Client: The site mixes acidic side chains and hydrophobic patches on helices with a polar loop, so an antibody must accommodate charge while covering greasy surface. The target is a dynein regulatory complex protein 8-like sequence from Cydia, possibly a single domain.

Target: MAKNEPKIQANNDMEKKIMEEFEVFDHSGKQVVDVREIGTILRSLGCCPTEAEVQEVILATENKEATGNIPLSNFLPYMCKVLMEHR

Starting Fv: VH: QVQLVQSGAEVKKPGASVKVSCKASGYTFTTKKINWVRQAPGQGLEWMGWIQPRIGFTNYAQKVQGRVTMTADTSTSTAYMDLRSLRSDDTAVYYCARQSFIIYGRITYILGVWGQGTTVTVSS VL: DIVMTQTPLSLSVTPGQPASISCKSSQSLFEEGYPISLYWYLQKPGQPPQLLIYEASNRFSGVPDRFSGSGSGTDFTLKISRVEAEDVGIYYCMQNLEYPYTFGQGTKVEIK

Backbone model:
């Protein structure tokens, strides 16, 4: 039986929060953000990153063409791992 | 429970402006873009643009660029669409629609919740 | 702008019979790494549009299984296996591959 209401299927509050903050900066609608927004996104998630930590996130999540874009498909799993599975 | 409730019908003369409101409830207003879509009588749907309420970023369809301003008031959870220099071909029903996402394998953006529409009539 | 062309523009159907609506885009809606940027909406009389199909073929939550979408590239089809009275309205295809987002002209479905 099909569901009767539109619903986001994410069951993890952290995962939902990451997607919501990322979407704010997705101007193209292509599920990407500019690398320059990563620091702001991290701070809105409650992090206090150093400049070096921001660069580490960018290096880990930027698209392989290195065009200054960070796809959600890279960002979401990376941030889930970092924020939920410390150490 | 998620609702978008729009302001009432407007009658305007050519050259005037109209400001349509869209009050959101049942979700965190700042997290979702609000799109505006209009429909002229007997015609199809035309996307006008969106606003991100938290940061105020907008994207406007080129056809209305320069005549439209979309704003949001986060204290009242209300989005606004202001259309200036009205012409008779701006006569339409104006809808606001909340952008959200679905995760099913991949992530897709949808317009899943729509306001009831606001009729704007521009007559000379 | 991506032009979305629907055929037919009007369709009169005997209850219980199938209906098929074509939507053609002026350029491919495929982009590697992305879901197909094609959606179907229904606007019932006196109501705002409601989403039926996303990513060309996925039914939105609560949409009956008599609705199915198919196609790829530039050619897309919405099928209703058995039209019911509640299916009356105007059907629109829509793309969000590129701004501006664009809709087809609409296909009015009514009961004979």
């Amino acid at each position: 039986m099909a569901k009767n209401e539109p619903k986001i299927q994410a069951n993890n509050d952290m995962e939902k929060k990451i997607m919501e903050e990322f979407e704010v900066f997705d101007h193209s609608g292509k599920q990407v953000v500019d690398v320059r927004e990563i620091g702001t996104i991290l701070r809105s998630l409650g992090c206090c990153p150093t400049e070096a930590e921001v660069q580490e996130v960018i290096l880990a999540t930027e698209n392989k063409e290195a065009t200054g874009n960070i796809p959600l498909s890279n960002f979401l799993p990376y941030m889930c791992k970092v924020l939920m599975e410390h150490r | 429970q998620v609702q978008l409730v729009q302001s009432g019908a407007e009658v305007k003369k050519p050259g005037a402006s109209v400001k349509v409101s869209c009050k959101a409830s049942g979700y965190t207003f700042t997290t979702k873009k609000i799109n505006w879509v209009r429909q002229a009588p007997g015609q199809g749907l035309e996307w006008m643009g969106w606003i991100q309420p938290r940061i105020g970023f907008t994207n406007y369809a080129q056809k209305v660029q320069g005549r439209v301003t979309m704003t949001a008031d986060t204290s009242t959870s209300t989005a606004y669409m202001d259309l200036r220099s009205l012409r008779s071909d701006d006569t339409a029903v104006y809808y606001c629609a909340r952008q959200s996402f679905i995760i099913y394998g991949r992530i897709t953006y949808i317009l899943g919740v729509w306001g009831q529409g606001t009729t704007v009539t521009v007559s000379s | 702008d991506i032009v979305m062309t629907q055929t037919p523009l009007s369709l009169s159907v005997t209850p219980g019979q199938p209906a098929s609506i074509s939507c053609k885009s002026s350029q491919s809606l495929f982009e590697e790494g992305y879901p197909i940027s094609l959606y179907w909406y229904l606007q019932k009389p006196g109501q705002p549009p409601q989403l039926l199909i996303y990513e060309a073929s996925n039914r939105f939550s609560g949409v009956p299984d008599r609705f199915s979408g198919s196609g790829s590239g530039t050619d897309f089809t919405l099928k209703i296996s058995r039209v019911e009275a509640e299916d009356v309205g105007i059907y629109y295809c829509m793309q969000n591959l590129e701004y501006p987002y664009t809709f087809g002209q609409g296909t009015k479905v009514e009961i004979k």

Consultant: I call the antibody's heavy chain HC and its light chain LC, numbering each sequentially. All structures and outcomes here are computed, and none is confirmed by experiment.

Client: If we mutate LC tyrosine 34 to glutamine, in CDR-L1, does binding suffer?

Consultant: Yes, predicted binding suffers badly. LC Tyr34 lies against the target's Lys30 and hydrogen-bonds to its backbone, whereas the glutamine variant has no reliable pose. Glutamine can hydrogen-bond too, so the ring's reach and flat surface probably matter.

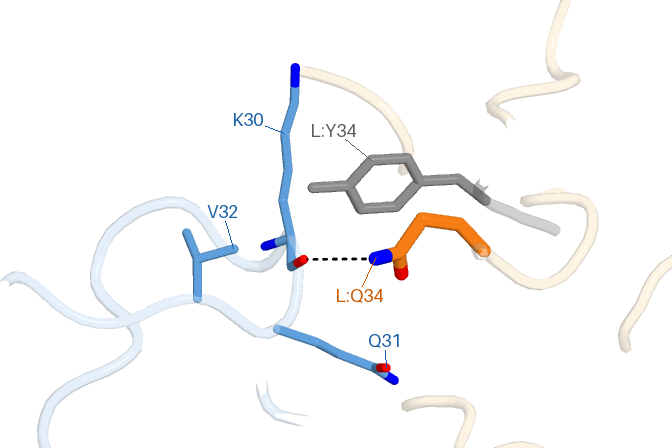
LC tyrosine 34 to glutamine near target Lys30, Gln31 and Val32, with the old side chain gray, the new one orange and target residues blue. Each close-up shows one of several predicted models, with close polar atoms joined by dashes; the text counts only contacts that most of the models share.

Client: Is the interaction likely to be reinforced by HC phenylalanine 101 to tyrosine, in CDR-H3?

Consultant: No, likely undermined, and severely. HC Phe101 rests on the target's Met19 and Glu20, and with tyrosine the complex cannot be placed confidently. The added hydroxyl may be hard to accommodate against this helix.

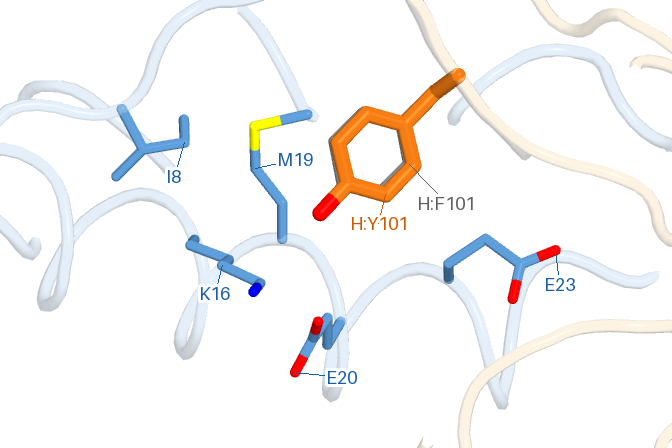
HC phenylalanine 101 to tyrosine, with target Lys16, Met19, Glu20 and Glu23.

Client: Tell me plainly whether LC serine 61 to alanine, in CDR-L2, helps or harms.

Consultant: Neither, really, in the prediction. Serine touches the target's Glu5, while alanine makes no lasting contact, so that peripheral touch seems dispensable. The parent sequence stays.

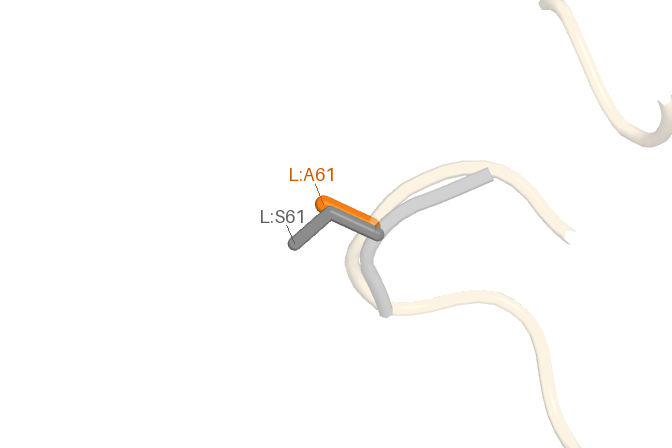
LC serine 61 to alanine, with the old binder laid onto the new pose and no target residue close enough to draw.

Client: Would binding suffer with HC isoleucine 55 to tyrosine, in CDR-H2?

Consultant: No, predicted binding actually improves. Tyrosine covers the target's Val24 and Phe25, as isoleucine does. Nearby, HC Phe57 gains contact with Phe25 and HC Arg54 leaves Val24, so the loop may settle better on this hydrophobic patch. The mutation joins the parent sequence.

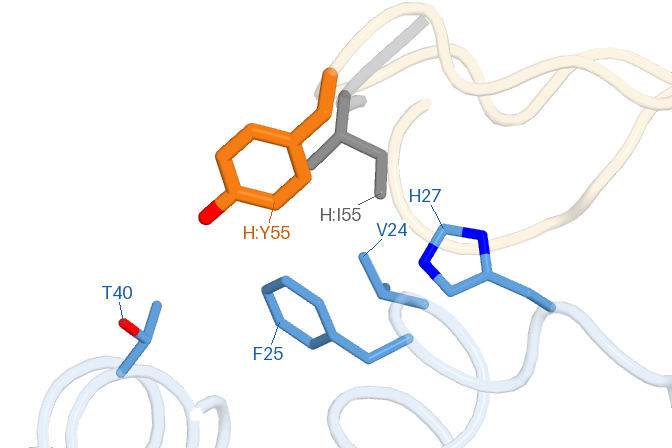
HC isoleucine 55 to tyrosine, with target Val24, Phe25, His27 and Thr40.

Client: Is LC leucine 97 to phenylalanine, in CDR-L3, likely to strengthen the interaction?

Consultant: No, it is likely left as is. Both residues hydrogen-bond to the target's Lys30 through their own backbone, which presumably explains why the side chain can change. Leucine stays.

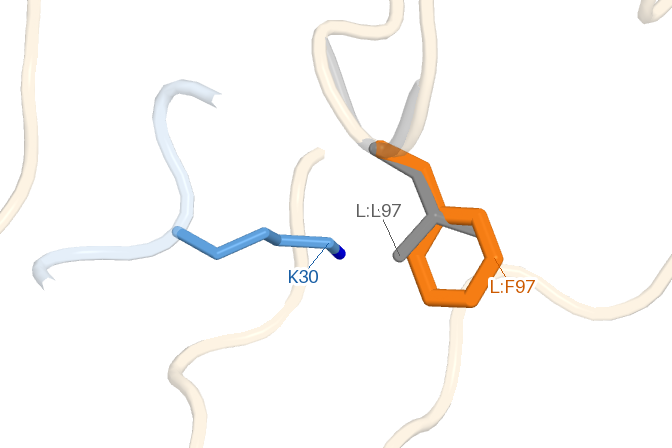
LC leucine 97 to phenylalanine beside target Lys30.

Client: Does HC tyrosine 55 to glutamate help or harm?

Consultant: Neither, by the prediction. Glutamate keeps contact with the target's Phe25 and gives up Val24, so the aromatic ring is apparently not essential. Both residues lack isoleucine's branching next to the backbone, which might matter, but the contacts don't settle it. Tyrosine remains in the parent sequence.

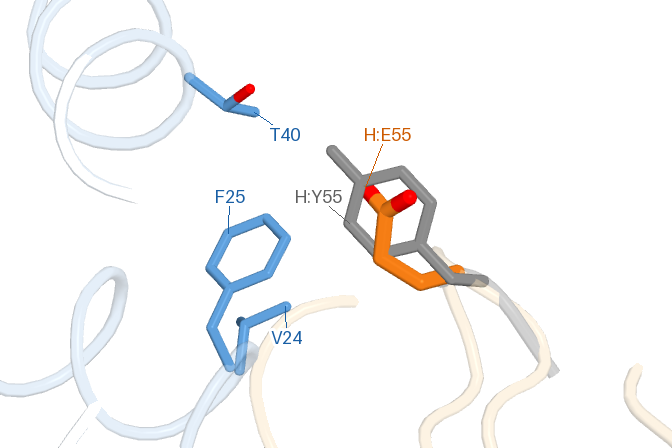
HC tyrosine 55 to glutamate, with target Val24, Phe25 and Thr40.

Client: If we change HC tyrosine 104 to phenylalanine, in CDR-H3, does binding suffer?

Consultant: No, it is expected to hold steady. Neither ring has a persistent target contact, so the hydroxyl seems to contribute little. HC Phe101 picks up the target's Lys16 without evident benefit, and the mutation is not kept.

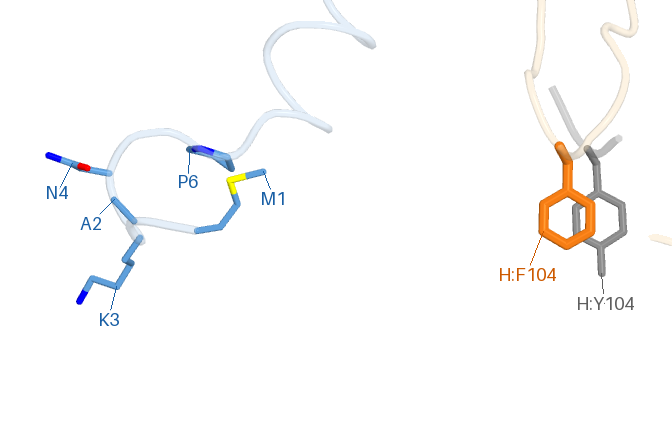
HC tyrosine 104 to phenylalanine, with target Met1, Ala2, Lys3, Asn4 and Pro6.

Client: Is the interaction likely to be reinforced by HC isoleucine 103 to methionine, in the same loop?

Consultant: Yes, likely reinforced. In the parent sequence, isoleucine touches the target's Ile8, Ala10 and Met19; methionine instead lies against Glu15 and Lys16. Its longer, flexible chain may fit along the hydrocarbon stems of those charged helix residues. This mutation is carried forward.

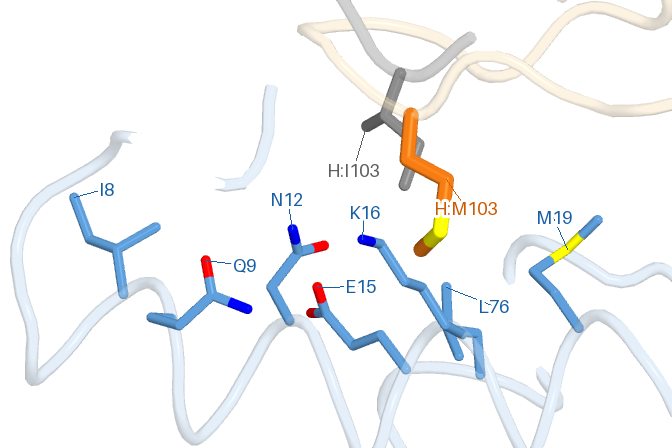
HC isoleucine 103 to methionine, with target Ile8, Glu15, Lys16 and Met19 among the residues drawn.

Client: Plainly, does HC isoleucine 107 to proline, also in CDR-H3, help or harm?

Consultant: It harms predicted binding. Isoleucine nestles against the target's Met19, Gln31 and Leu72, and its backbone hydrogen-bonds to Gln31. Proline preserves that bond and the Met19 and Leu72 contacts, but loses the packing against Gln31. Its compact ring probably fills the space less well, and may constrain the loop.

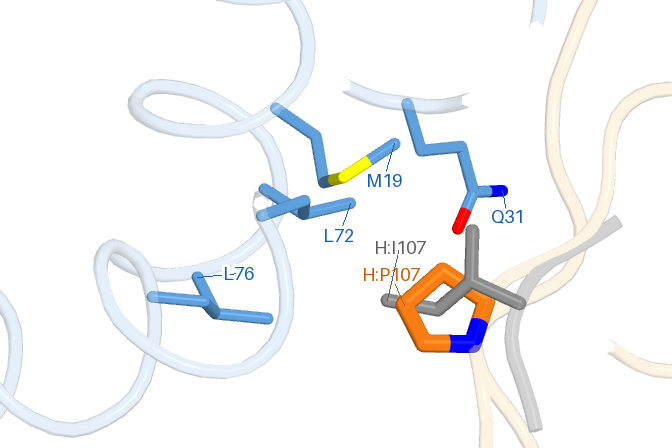
HC isoleucine 107 to proline, with target Met19, Gln31, Leu72 and Leu76.

Client: Would HC tryptophan 50 to isoleucine, in CDR-H2, weaken binding?

Consultant: Yes, predicted binding falls sharply. Tryptophan presses against the target's His27, and the isoleucine variant yields no dependable pose. The histidine seems to need a broad surface that a small aliphatic group cannot offer, though tryptophan may also support the antibody's own loops.

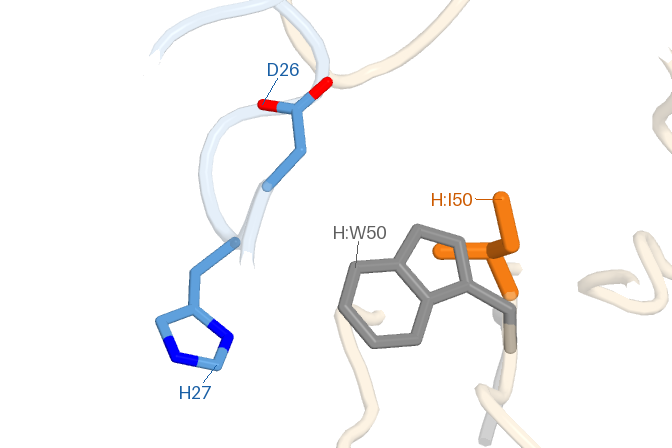
HC tryptophan 50 to isoleucine, with target Asp26 and His27.

Client: Is HC tyrosine 104 to aspartate likely to reinforce the interaction?

Consultant: Yes, it likely does. Neither residue holds a steady contact with the target, so the contacts don't explain the gain. Since phenylalanine makes little difference here, a small charged residue may suit an exposed position or the loop's shape better than a ring. Aspartate enters the parent sequence.

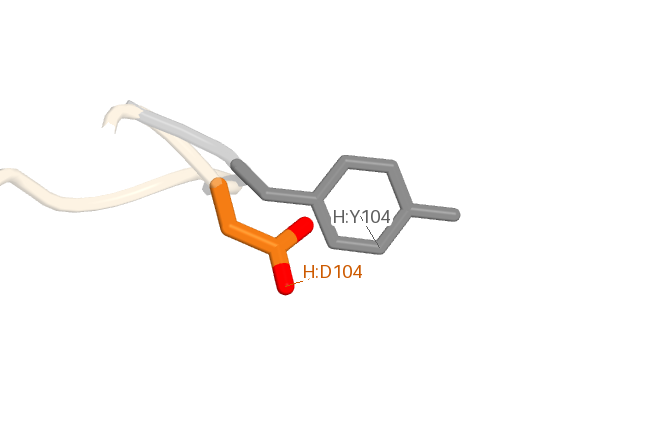
HC tyrosine 104 to aspartate, with no target residue near enough to draw.

Client: In this updated parent sequence, does HC phenylalanine 101 to tyrosine help or harm?

Consultant: It harms predicted binding, though less drastically than before. Phenylalanine now spans the target's Lys16, Met19 and Glu20, while tyrosine retains only Met19. HC Met103 also loses target Glu15, and HC Tyr109 loses target Met19, suggesting that the hydroxyl disturbs how the whole loop sits.

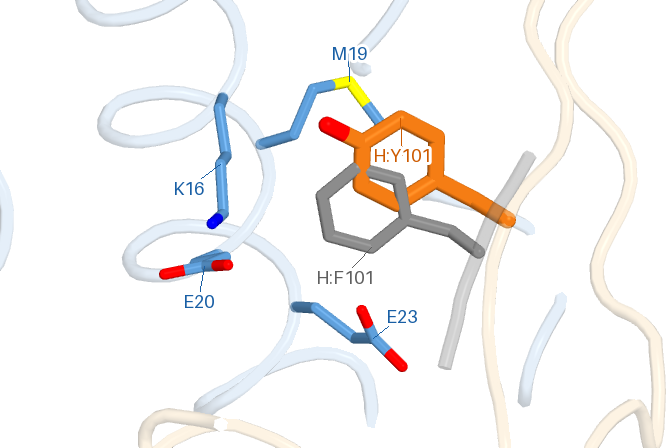
HC phenylalanine 101 to tyrosine in the updated parent sequence, with target Lys16, Met19, Glu20 and Glu23.

Client: If we mutate HC glutamine 99 to glutamate, in CDR-H3, does binding suffer?

Consultant: Yes, it is predicted to suffer. Glutamine hydrogen-bonds to the target's Glu23, whereas glutamate makes no stable contact. Replacing an amide with a carboxylate removes a donor and probably introduces repulsion between acids. HC Tyr109 also loses its packing against target Asp26, and HC Arg54 regaining target Val24 does not compensate.

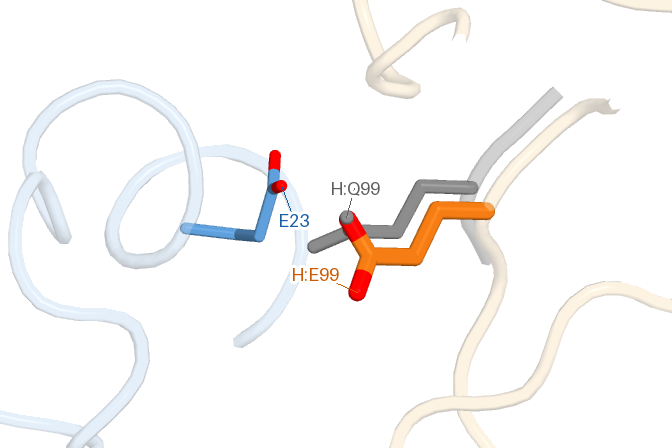
HC glutamine 99 to glutamate beside target Glu23.

Client: Is the interaction likely to gain from LC tyrosine 99 to isoleucine, in CDR-L3?

Consultant: No, it is likely to be greatly undermined. Tyrosine hydrogen-bonds to the backbone of the target's His27 and leans on Ser28; isoleucine only grazes them. LC Tyr34 also stops packing against target Lys30. HC Asn59 gains a hydrogen bond to the His27 backbone, but that apparently cannot replace the tyrosine's hold on this loop.

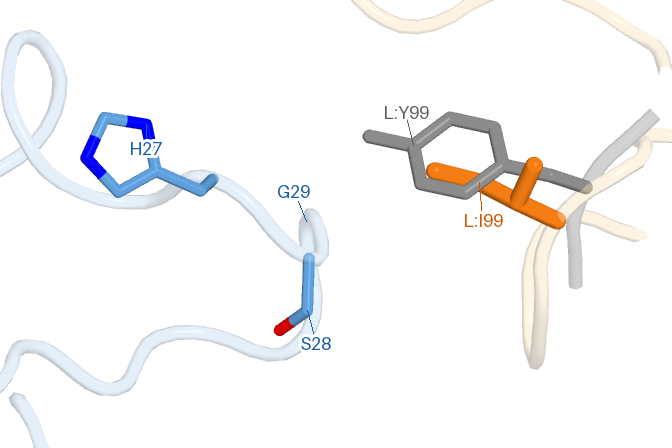
LC tyrosine 99 to isoleucine, with target His27, Ser28 and Gly29.

Client: Tell me plainly whether HC threonine 108 to serine, in CDR-H3, helps or harms.

Consultant: Neither, really, as modelled. Both merely brush the target's Gln31, so threonine's extra methyl group seems unimportant. The parent sequence is unchanged.

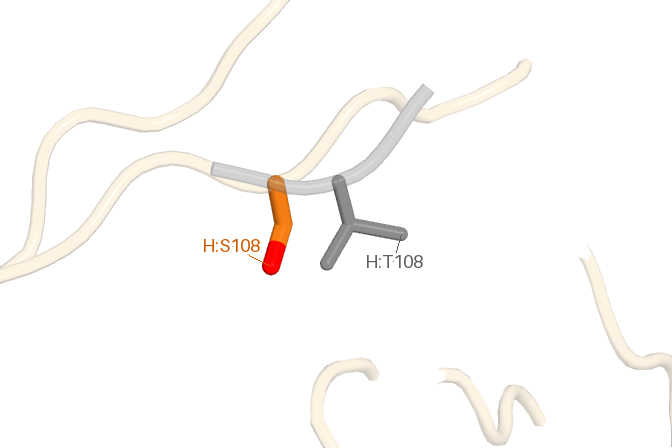
HC threonine 108 to serine, with no target residue close enough to be shown.

Client: Which design comes out best overall?

Consultant: The one combining HC isoleucine 55 to tyrosine, isoleucine 103 to methionine and tyrosine 104 to aspartate, with LC unchanged. It is predicted to bind far better than the start, with a confidently modelled interface.

Final Fv: VH: QVQLVQSGAEVKKPGASVKVSCKASGYTFTTKKINWVRQAPGQGLEWMGWIQPRYGFTNYAQKVQGRVTMTADTSTSTAYMDLRSLRSDDTAVYYCARQSFIMDGRITYILGVWGQGTTVTVSS VL: DIVMTQTPLSLSVTPGQPASISCKSSQSLFEEGYPISLYWYLQKPGQPPQLLIYEASNRFSGVPDRFSGSGSGTDFTLKISRVEAEDVGIYYCMQNLEYPYTFGQGTKVEIK

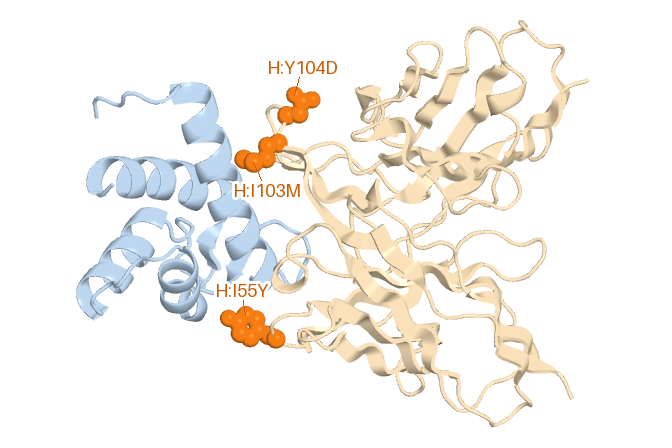
The whole final complex, with the target pale blue, the binder pale orange and side chains that differ from the start as orange spheres.

Client: So what does this target want from a binder?

Consultant: The predictions favor aromatic side chains around the target's loop: HC Trp50 against His27, LC Tyr99 at His27 and Ser28, and LC Tyr34 at Lys30, with both tyrosines hydrogen-bonding to the backbone. Along the target's helical surface, they favor hydrophobic packing: HC Phe101 over Lys16, Met19 and Glu20, HC Met103 at Glu15, and HC Ile107 against Met19 and Leu72. At the target's Val24 and Phe25, HC position 55 prefers tyrosine to isoleucine but tolerates glutamate. Away from direct contact, HC position 104 prefers aspartate to a ring.

The target's Glu23 is best met by a hydrogen-bond donor such as HC Gln99. The model also pairs HC Lys32 with target Glu20, HC Arg54 with target Glu21 and LC Glu31 with target Lys30, and has HC Tyr109 hydrogen-bonding to target Asp26, although no variant tests those residues.

LC positions 61 and 97 and HC position 108 tolerate the substitutions tried. The predictions argue against shrinking the aromatics around the target's loop, adding a hydroxyl to HC Phe101, putting proline at HC position 107, or facing the target's Glu23 with another acid.